The target is the glyoxalase/fosfomycin resistance/dioxygenase domain-containing protein from a Chloroflexia bacterium.

Target sequence: MKQFHHIGLPAENQETPIDGEFWVEGGKLWLTNPDHHPQRVEWLRYAPGHDRDPRFRDHPHICYEVDDIHTAVEGKTIVRPIGDMGDPPFALAAFTGEDGILVEYIQVTGKRRWFDAPLEG

Starting design of the binder: SKFHEVMVIFARFLKAVAEAEKDQGTADELFQFLDKIQAVASSENEEEAEKHINELSSAIDDFIKKHPLPNAIFLKGLLDYLVRRARAQ

Co-folded model of the target and the binder:
């Protein structure tokens, strides 16, 4: 199954903290939780001084939740290969380039639904 | 126009939503927005662009009310974001 999860938008002002943002060490950025946005927006604010792939900083991305991320990325142009999401991990994630847009796939592997959720036990 | 680049981006996301839509009638309605997107992109001045942006925005609002699709709800937010980005340039 493939289900829309969120639209990822680079912050309009990369210098100004966003309400509800939290730090994600693995990506060196601040994120928001799309569950708290009426249009399911994830804001992304990147830390200054890091050399990041322009595709992530400059472009919106659409994210789908899938049952099997390996099947989802088959035959597609890989921008970022399948890897752990979160520390400790709660999902697998990958990015592809499809028809001129950046696409993210996530496969949830734990009970935690997003980076800001409390850890279970 | 100053909106051309962001309208190309918006069109790509719109097409992705339309191509994923299983109901062909609904997909066809989404594809019809490409004409309104082109009207924004091809505008000769800011007054004309603002008129076409308002028409596109209203059409998307009407579509979401008619078809409350979870996978299309972001389109209004994305349009607003891209328009603000173009205005800031």
């Amino acid at each position: 199954m493939k289900q829309f999860h969120h639209i990822g938008l680079p912050a309009e002002n990369q210098e100004t903290p966003i309400d509800g943002e939290f730090w994600v060490e693995g990506g060196k950025l601040w994120l928001t939780n799309p569950d708290h946005h009426p249009q399911r927006v994830e804001w992304l604010r990147y830390a200054p001084g890091h050399d990041r792939d322009p595709r992530f900083r400059d472009h919106p991305h659409i994210c789908y939740e899938v049952d099997d991320i390996h099947t989802a990325v088959e035959g597609k142009t890989i921008v970022r290969p399948i890897g752990d999401m979160g520390d400790p991990p709660f999902a697998l994630a990958a990015f592809t380039g499809e028809d001129g847009i950046l696409v993210e796939y996530i496969q949830v592997t734990g009970k935690r639904r997003w980076f800001d959720a409390p850890l279970e036990g | 126009s100053k909106f051309h680049e962001v309208m190309v981006i918006f069109a790509r996301f719109l097409k992705a939503v339309a191509e994923a839509e299983k109901d062909q009638g609904t997909a066809d309605e989404l594809f019809q927005f490409l004409d309104k997107i082109q009207a924004v992109a091809s505008s000769e001045n800011e007054e004309e662009a603002e008129k076409h942006i308002n028409e596109l925005s209203s059409a998307i609002d009407d579509f979401i009310k008619k078809h409350p699709l979870p996978n299309a709800i972001f389109l209004k937010g994305l349009l607003d974001y891209l328009v603000r980005r173009a205005r800031a340039q």

Every structure and every binding outcome below is computed by a model, not measured, so experiments could turn out differently.

## Trial 1: F13H + F74K

Tell me if F13H + F74K, made together in the starting design, compromises binding.

Yes, binding is predicted to be badly compromised, so the starting design remains the parent, meaning the best design so far. Binder Phe13, on helix 1, sits against target Ile7, Pro60, His61, Ile62 and Ile101. Binder Phe74, on helix 4, covers target Phe4, Ile7 and Ile62. The model cannot place either replacement reliably. A likely reason is that polar histidine and charged lysine suit these greasy surroundings poorly, but the pair cannot be split into separate effects.

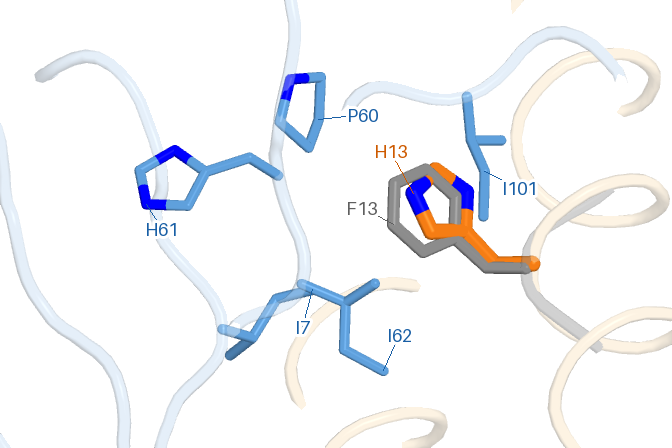
F13H, with the old side chain in gray, the new one in orange and target Ile7, Pro60, His61, Ile62 and Ile101 in blue, the variant laid onto the earlier design's pose. Each close-up shows one of several predicted models, with close polar atoms joined by dashes; the description keeps to bonds found in a majority of the models.

## Trial 2: H67N

After H67N, how well does this binder bind?

Probably much less well than before, by the model's estimate, and the parent is unchanged. Residue 67 lies in the loop leading into helix 4 of the binder. Neither the histidine nor the asparagine that replaces it makes a lasting contact with the target. The contacts therefore give no explanation for so large a predicted loss, and it is more honest to leave the cause open than to invent one.

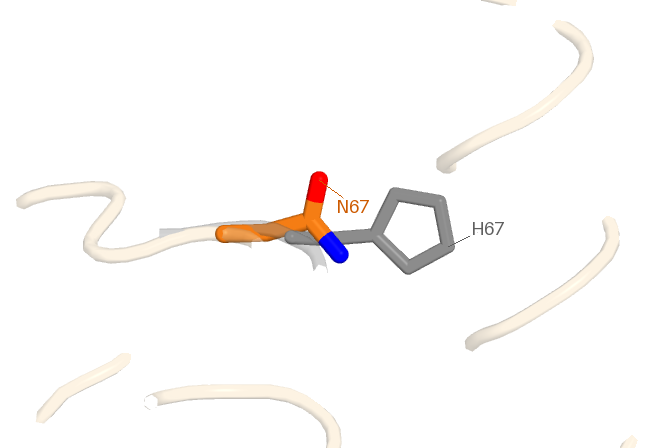
H67N in the binder's loop, with no target residue close enough to be drawn.

## Trial 3: R84Q

Tag the R84Q variant with one of: better, worse, tie.

Worse, and by a wide margin in the prediction, so the parent stays. In the parent, binder Arg84 on helix 4 lies against target Glu12 and forms a salt bridge with it. Gln84 makes no steady contact with the target, and the whole binder settles into a different pose. The likely reason is charge: glutamine is neutral and cannot pair with an acidic glutamate as arginine does.

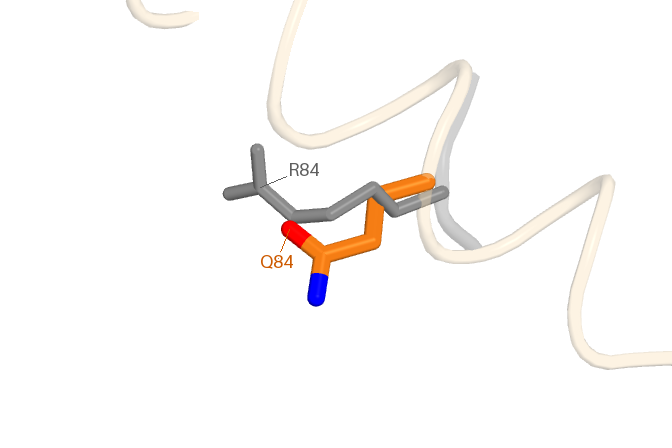
R84Q, with the old binder laid onto the new pose and no target residue close enough to be drawn.

## Trial 4: F74L + L78E

For my report I need a short answer, if you would be so kind: what is the expected effect of F74L + L78E on binding?

Expected to diminish binding strongly; the parent is kept. Both positions are on helix 4. Binder Phe74 covers target Phe4, Ile7 and Ile62, while binder Leu78 rests on target Pro60. With both changed, the model gives no trustworthy placement for either side chain. Perhaps the new glutamate's charge fits badly where leucine met proline, but leucine at 74 is also smaller than phenylalanine, and this design cannot say which mutation matters more.

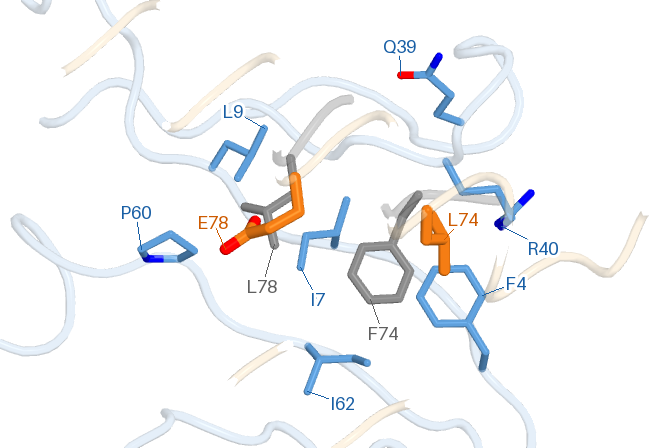
F74L and L78E laid onto the earlier design's pose, with target Phe4, Ile7, Leu9, Gln39, Arg40, Pro60 and Ile62.

## Trial 5: R12Q + N71F

Does the R12Q + N71F variant weaken or strengthen the association of the binder with the target?

It weakens it, severely according to the model, and the parent does not change. On helix 1, binder Arg12 touches target Gly100 and Ile101; Gln12 keeps only Gly100. On helix 4, binder Asn71 rests on target Phe4, yet Phe71 finds no steady partner. Binder Leu78 does gain target Ile7. Glutamine is shorter than arginine and uncharged, which may explain the thinner contact at 12, though the two mutations' shares stay unknown.

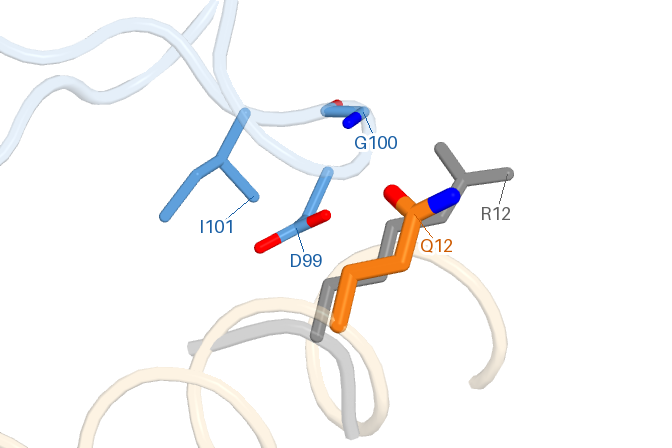
R12Q, with target Asp99, Gly100 and Ile101.

## Trial 6: N71I

Tell me if N71I compromises binding.

Yes, binding is predicted to be heavily compromised, and the parent carries on as it was. This time position 71 is changed alone. Asn71 rests on target Phe4; Ile71 makes no lasting contact, even though it is hydrophobic. The pose shifts too: binder Arg84 no longer lies against target Glu12, and binder Arg85 loses its hydrogen bond to the backbone of target Asp58. The damage probably comes partly through those lost arginine contacts, so a greasier side chain is not automatically a better one.

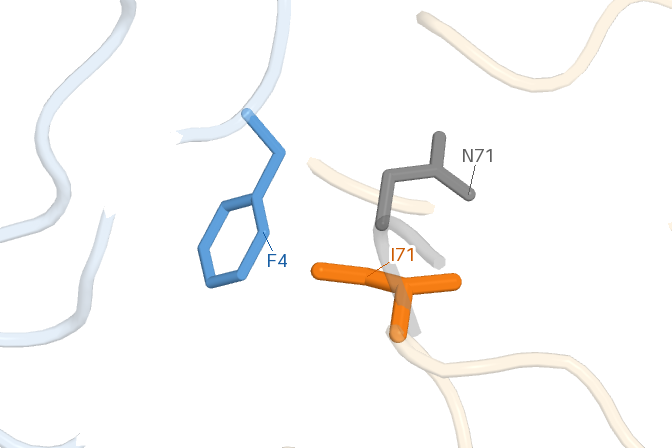
N71I, with target Phe4.

## Trial 7: R12E

After R12E, how well does this binder bind?

Probably far less well than before, on the model's reckoning, and the parent is retained. Arg12 touches target Gly100 and Ile101. The binder's new Glu12 instead contacts target Ile62 and hydrogen-bonds to target Tyr64. As the pose shifts, binder Glu5 gains contact and a hydrogen bond with target His59, and binder Val8 reaches target Ile101. But binder Phe13 lets go of Pro60, His61 and Ile62. The new polar links seemingly do not repay that lost hydrophobic contact.

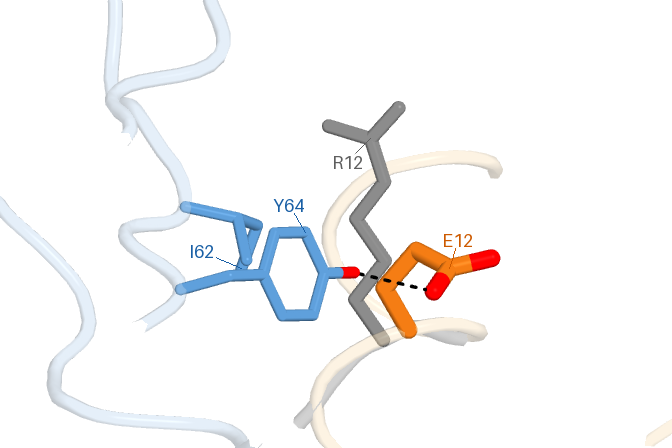
R12E, with the old binder laid onto the new pose, and target Ile62 and Tyr64.

## Trial 8: P70I

Tag the P70I variant with one of: better, worse, tie.

Worse, with a large predicted drop, so the parent holds its place. Binder Pro70 is on helix 4 and only grazes target Phe4. Ile70 only grazes target Glu98, in a pose that differs from the parent's. Contacts this slight, before and after, do not account for the size of the result. The changed pose shows that the binder sits differently, not why.

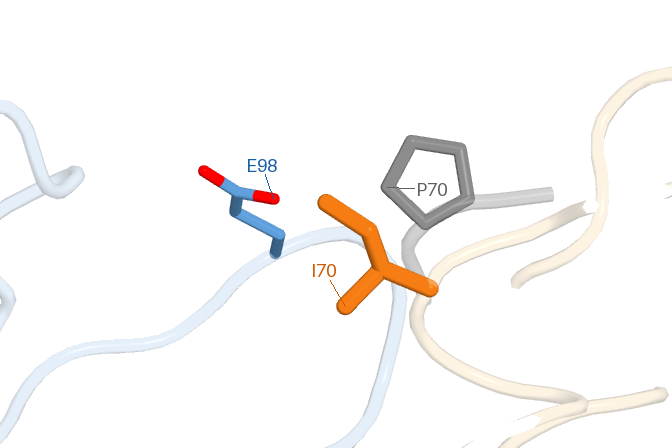
P70I, with the old binder laid onto the new pose, and target Glu98.

## Trial 9: R85F

For my report I need a short answer, if you would be so kind: what is the expected effect of R85F on binding?

Expected to diminish binding greatly, which leaves the parent in place. On helix 4, the side chain of binder Arg85 hydrogen-bonds to the backbone of target Asp58. Phe85 lies against target Pro38 and Gln39 instead, and the pose is different. Phenylalanine does gain contacts, but its side chain cannot form an ordinary hydrogen bond, which may be what costs this design.

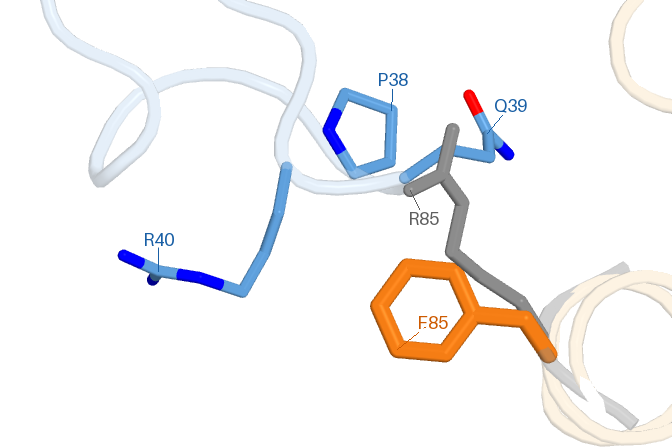
R85F, with the old binder laid onto the new pose, and target Pro38, Gln39 and Arg40.

## Trial 10: F74V

Does the F74V variant weaken or strengthen the association of the binder with the target?

It weakens it markedly in the prediction, and the parent is still the starting design. Phe74 covers target Phe4, Ile7 and Ile62, and the model cannot place Val74 with any assurance. Valine is hydrophobic as well, so greasiness alone seems not to be enough; it is smaller and lacks the aromatic ring, and probably fills this site less well. Here position 74 is tested by itself, which the earlier pairs did not allow.

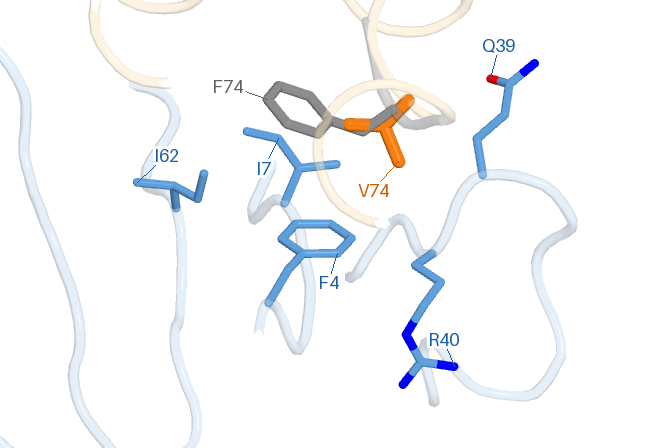
F74V laid onto the earlier design's pose, with target Phe4, Ile7, Gln39, Arg40 and Ile62.

## Trial 11: G77E

Tell me if G77E compromises binding.

It doesn't; it is predicted to strengthen it, and this design becomes the new parent. Binder Gly77, on helix 4, has no side chain to offer, and its backbone hydrogen-bonds to target Gln39. Glu77 instead lies against target His37, Gln39 and Val41. The gain plausibly comes from size: a side chain now reaches target residues where glycine had only backbone.

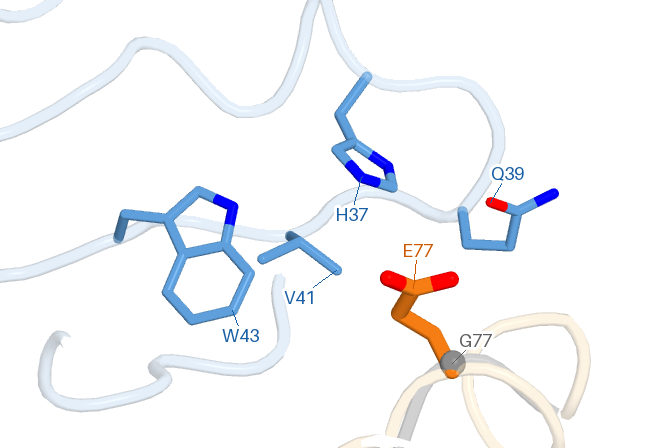
G77E, with target His37, Gln39, Val41 and Trp43.

## Trial 12: E21L + K66E

After E21L + K66E, added to the G77E design, how well does this binder bind?

Probably better than before, according to the model, so all three mutations now make up the parent. On helix 1, binder Glu21 has no steady contact, whereas Leu21 meets target Phe4 and Gln39. On helix 3, residue 66 touches nothing lasting either way. The pose shifts: binder Ile9 reaches target His59 and Gly100, and Phe10 reaches His59. Binder Arg12 gives up Gly100, while binder Glu19 no longer sits near like-charged target Asp99. Leucine's hydrophobic contact with Phe4 may help, but the pair was never separated.

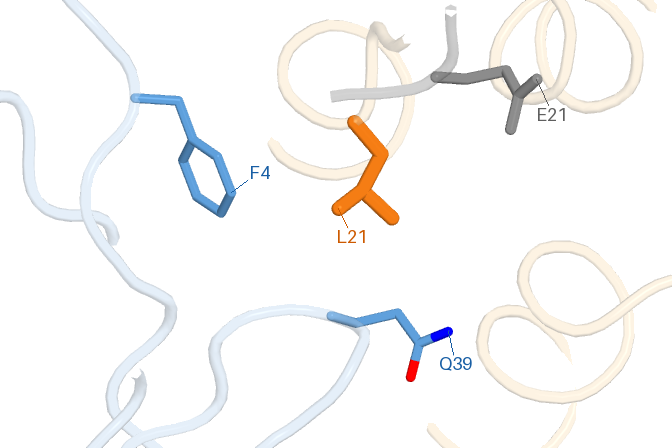
E21L, with the old binder laid onto the new pose, and target Phe4 and Gln39.

## Trial 13: F13I + A20I

Tag the F13I + A20I variant with one of: better, worse, tie.

Worse, by a large predicted margin, and the parent stands. In this parent, binder Phe13 touches target Ile7, Leu9, Pro60, His61, Ile62 and Ile101; Ile13 keeps only Pro60 and Ile101. Also on helix 1, Ala20 rests on target Phe4, but Ile20 moves to Tyr64. The shifted pose brings some new contacts, including Ile9 with Pro60, yet Phe10 loses His59 and Pro60. Isoleucine is smaller than phenylalanine and probably covers less, though Ala20's change may contribute.

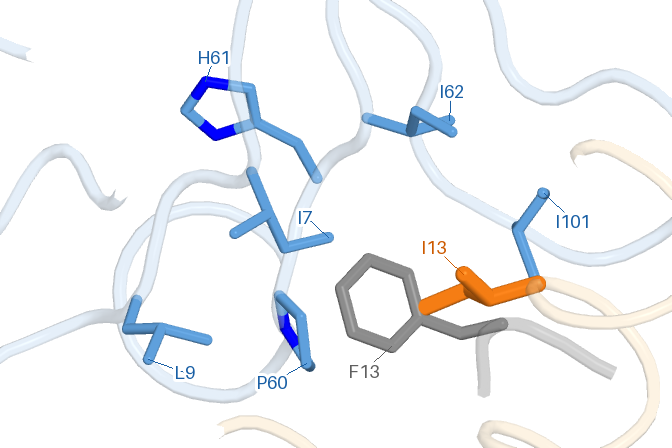
F13I, with target Ile7, Leu9, Pro60, His61, Ile62 and Ile101.

## Trial 14: R12F + F13L

For my report I need a short answer, if you would be so kind: what is the expected effect of R12F + F13L on binding?

Expected to diminish binding by a wide margin; the parent is not replaced. Arg12 hydrogen-bonds to the backbone of target Asp99 and touches Asp99 and Ile101. Phe12 turns up against target Phe4, Ile7, Ile62 and Tyr64, while Leu13 retains only Ile7 of Phe13's six partners. Binder Ile9 and Phe10 also lose target His59. The new phenylalanine finds hydrophobic company, but apparently not enough to offset what goes, and the blame cannot be divided.

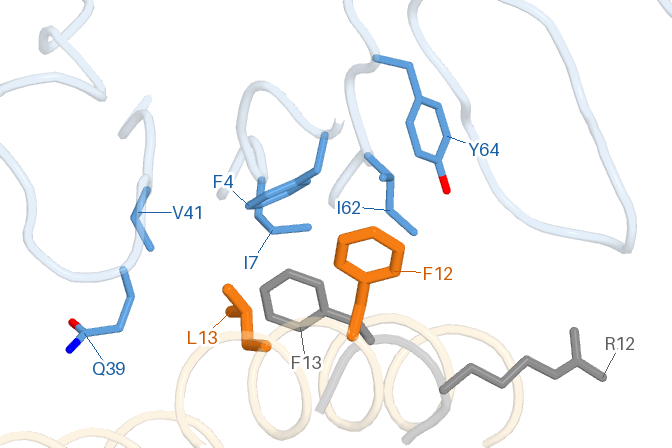
R12F and F13L, with the old binder laid onto the new pose, and target Phe4, Ile7, Gln39, Val41, Ile62 and Tyr64.

## Trial 15: L21Y

Does the L21Y variant weaken or strengthen the association of the binder with the target?

It weakens it, a clear predicted loss though not among the largest, and the parent remains. Leu21 meets target Phe4 and Gln39. Tyr21 hydrogen-bonds to the backbone of target Lys2 and Phe4 and lies against Tyr64. Binder Arg12 regains Gly100, but Ile9 loses His59 and Gly100, and Phe10 loses His59. Tyrosine is bulkier than leucine, and accommodating it may cost those helix 1 contacts.

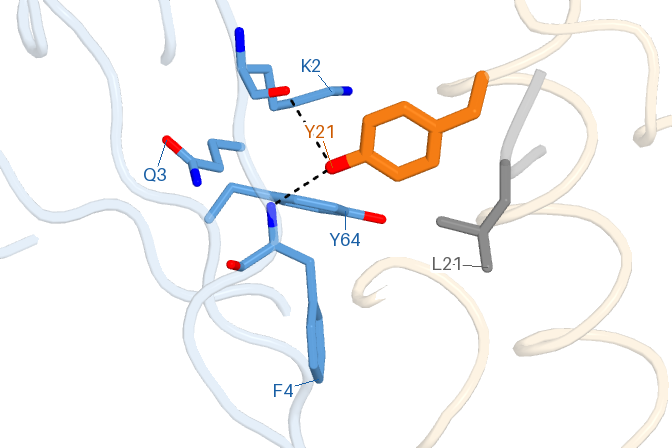
L21Y, with the old binder laid onto the new pose, and target Lys2, Gln3, Phe4 and Tyr64.

## Trial 16: Y81K

Tell me if Y81K compromises binding.

Yes, binding is predicted to be severely compromised, and the parent is untouched. On helix 4, binder Tyr81 lies against target Leu9, Glu12 and Trp43 and hydrogen-bonds to the backbone of Pro10. Lys81 ends up at target Gly100, bonding to its backbone, in a different pose. Lysine can still form a hydrogen bond, so the missing piece is probably the aromatic ring that sat beside Leu9 and Trp43.

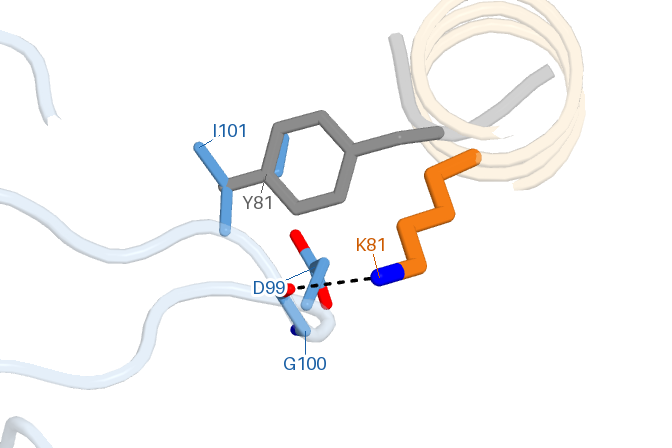
Y81K, with the old binder laid onto the new pose, and target Asp99, Gly100 and Ile101.

## Trial 17: F13I + R85L

After F13I + R85L, how well does this binder bind?

Probably much less well than before, in the model's view, so the parent keeps its place. Phe13 has its six target partners, from Ile7 to Ile101. Arg85 hydrogen-bonds to the backbone of target Pro10 and Arg57 and touches Glu12. Neither replacement can be placed dependably. Leucine has no charge and no hydrogen-bonding group in its side chain, a plausible part of the loss, but F13I comes with it and the shares are unknown.

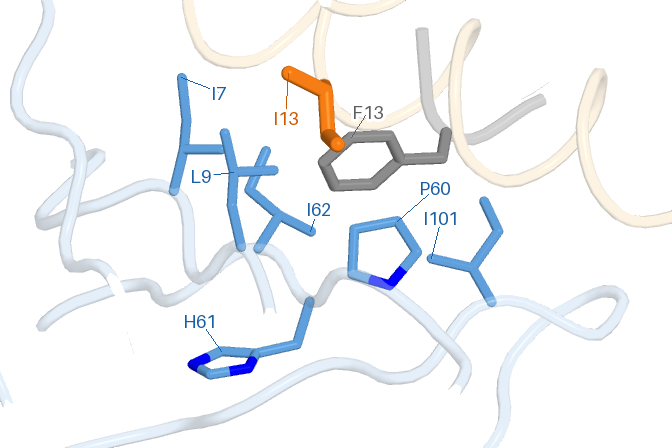
F13I laid onto the earlier design's pose, with target Ile7, Leu9, Pro60, His61, Ile62 and Ile101.

## Where the design ends up

The best design overall is the one carrying G77E, E21L and K66E, predicted to bind far better than the starting design.

Final design: SKFHEVMVIFARFLKAVAEALKDQGTADELFQFLDKIQAVASSENEEEAEKHINELSSAIDDFIKEHPLPNAIFLKELLDYLVRRARAQ

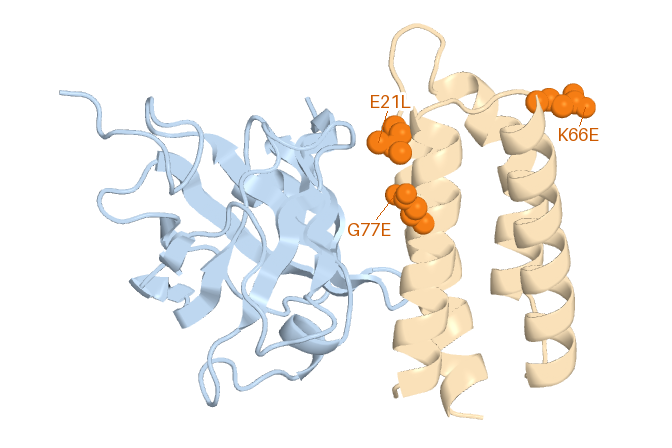
The whole final complex, with the target in pale blue, the binder in pale orange and the side chains that differ from the start as orange spheres.

## What does this target want from a binder?

The predictions favor two binder helices, 1 and 4, that bring large hydrophobic side chains to the target's greasy strands and arginines to its edges.

Position 74 wants phenylalanine: valine alone is predicted to be much worse, and leucine and lysine fail in pairs. Position 13 seems to want it too, since histidine, isoleucine and leucine all do badly, but always alongside another mutation. Position 81 favors tyrosine, which combines a ring with a hydrogen bond; lysine loses the ring's contacts.

Arginine suits 84, facing target Glu12, and 85, where it bonds to the target's backbone. Glutamine at 84 and phenylalanine at 85 each fare far worse alone. Arginine also looks best at 12: glutamate fails alone, glutamine and phenylalanine in pairs. Asparagine is favored at 71, where isoleucine fails alone and phenylalanine in a pair.

Glutamate beats glycine at 77, although in the final design it is Phe74 that covers His37, Gln39 and Val41. Leucine beats tyrosine at 21; its advantage over glutamate is tied up with K66E. Leucine at 78 is probably worth keeping, though glutamate was tried there only in a pair.

Avoid, then, shrinking the aromatic residues, putting charge among the hydrophobic contacts, or trading the arginines for neutral side chains. Be cautious at 67 and 70 as well: changes there are predicted to be costly, and the contacts do not say why.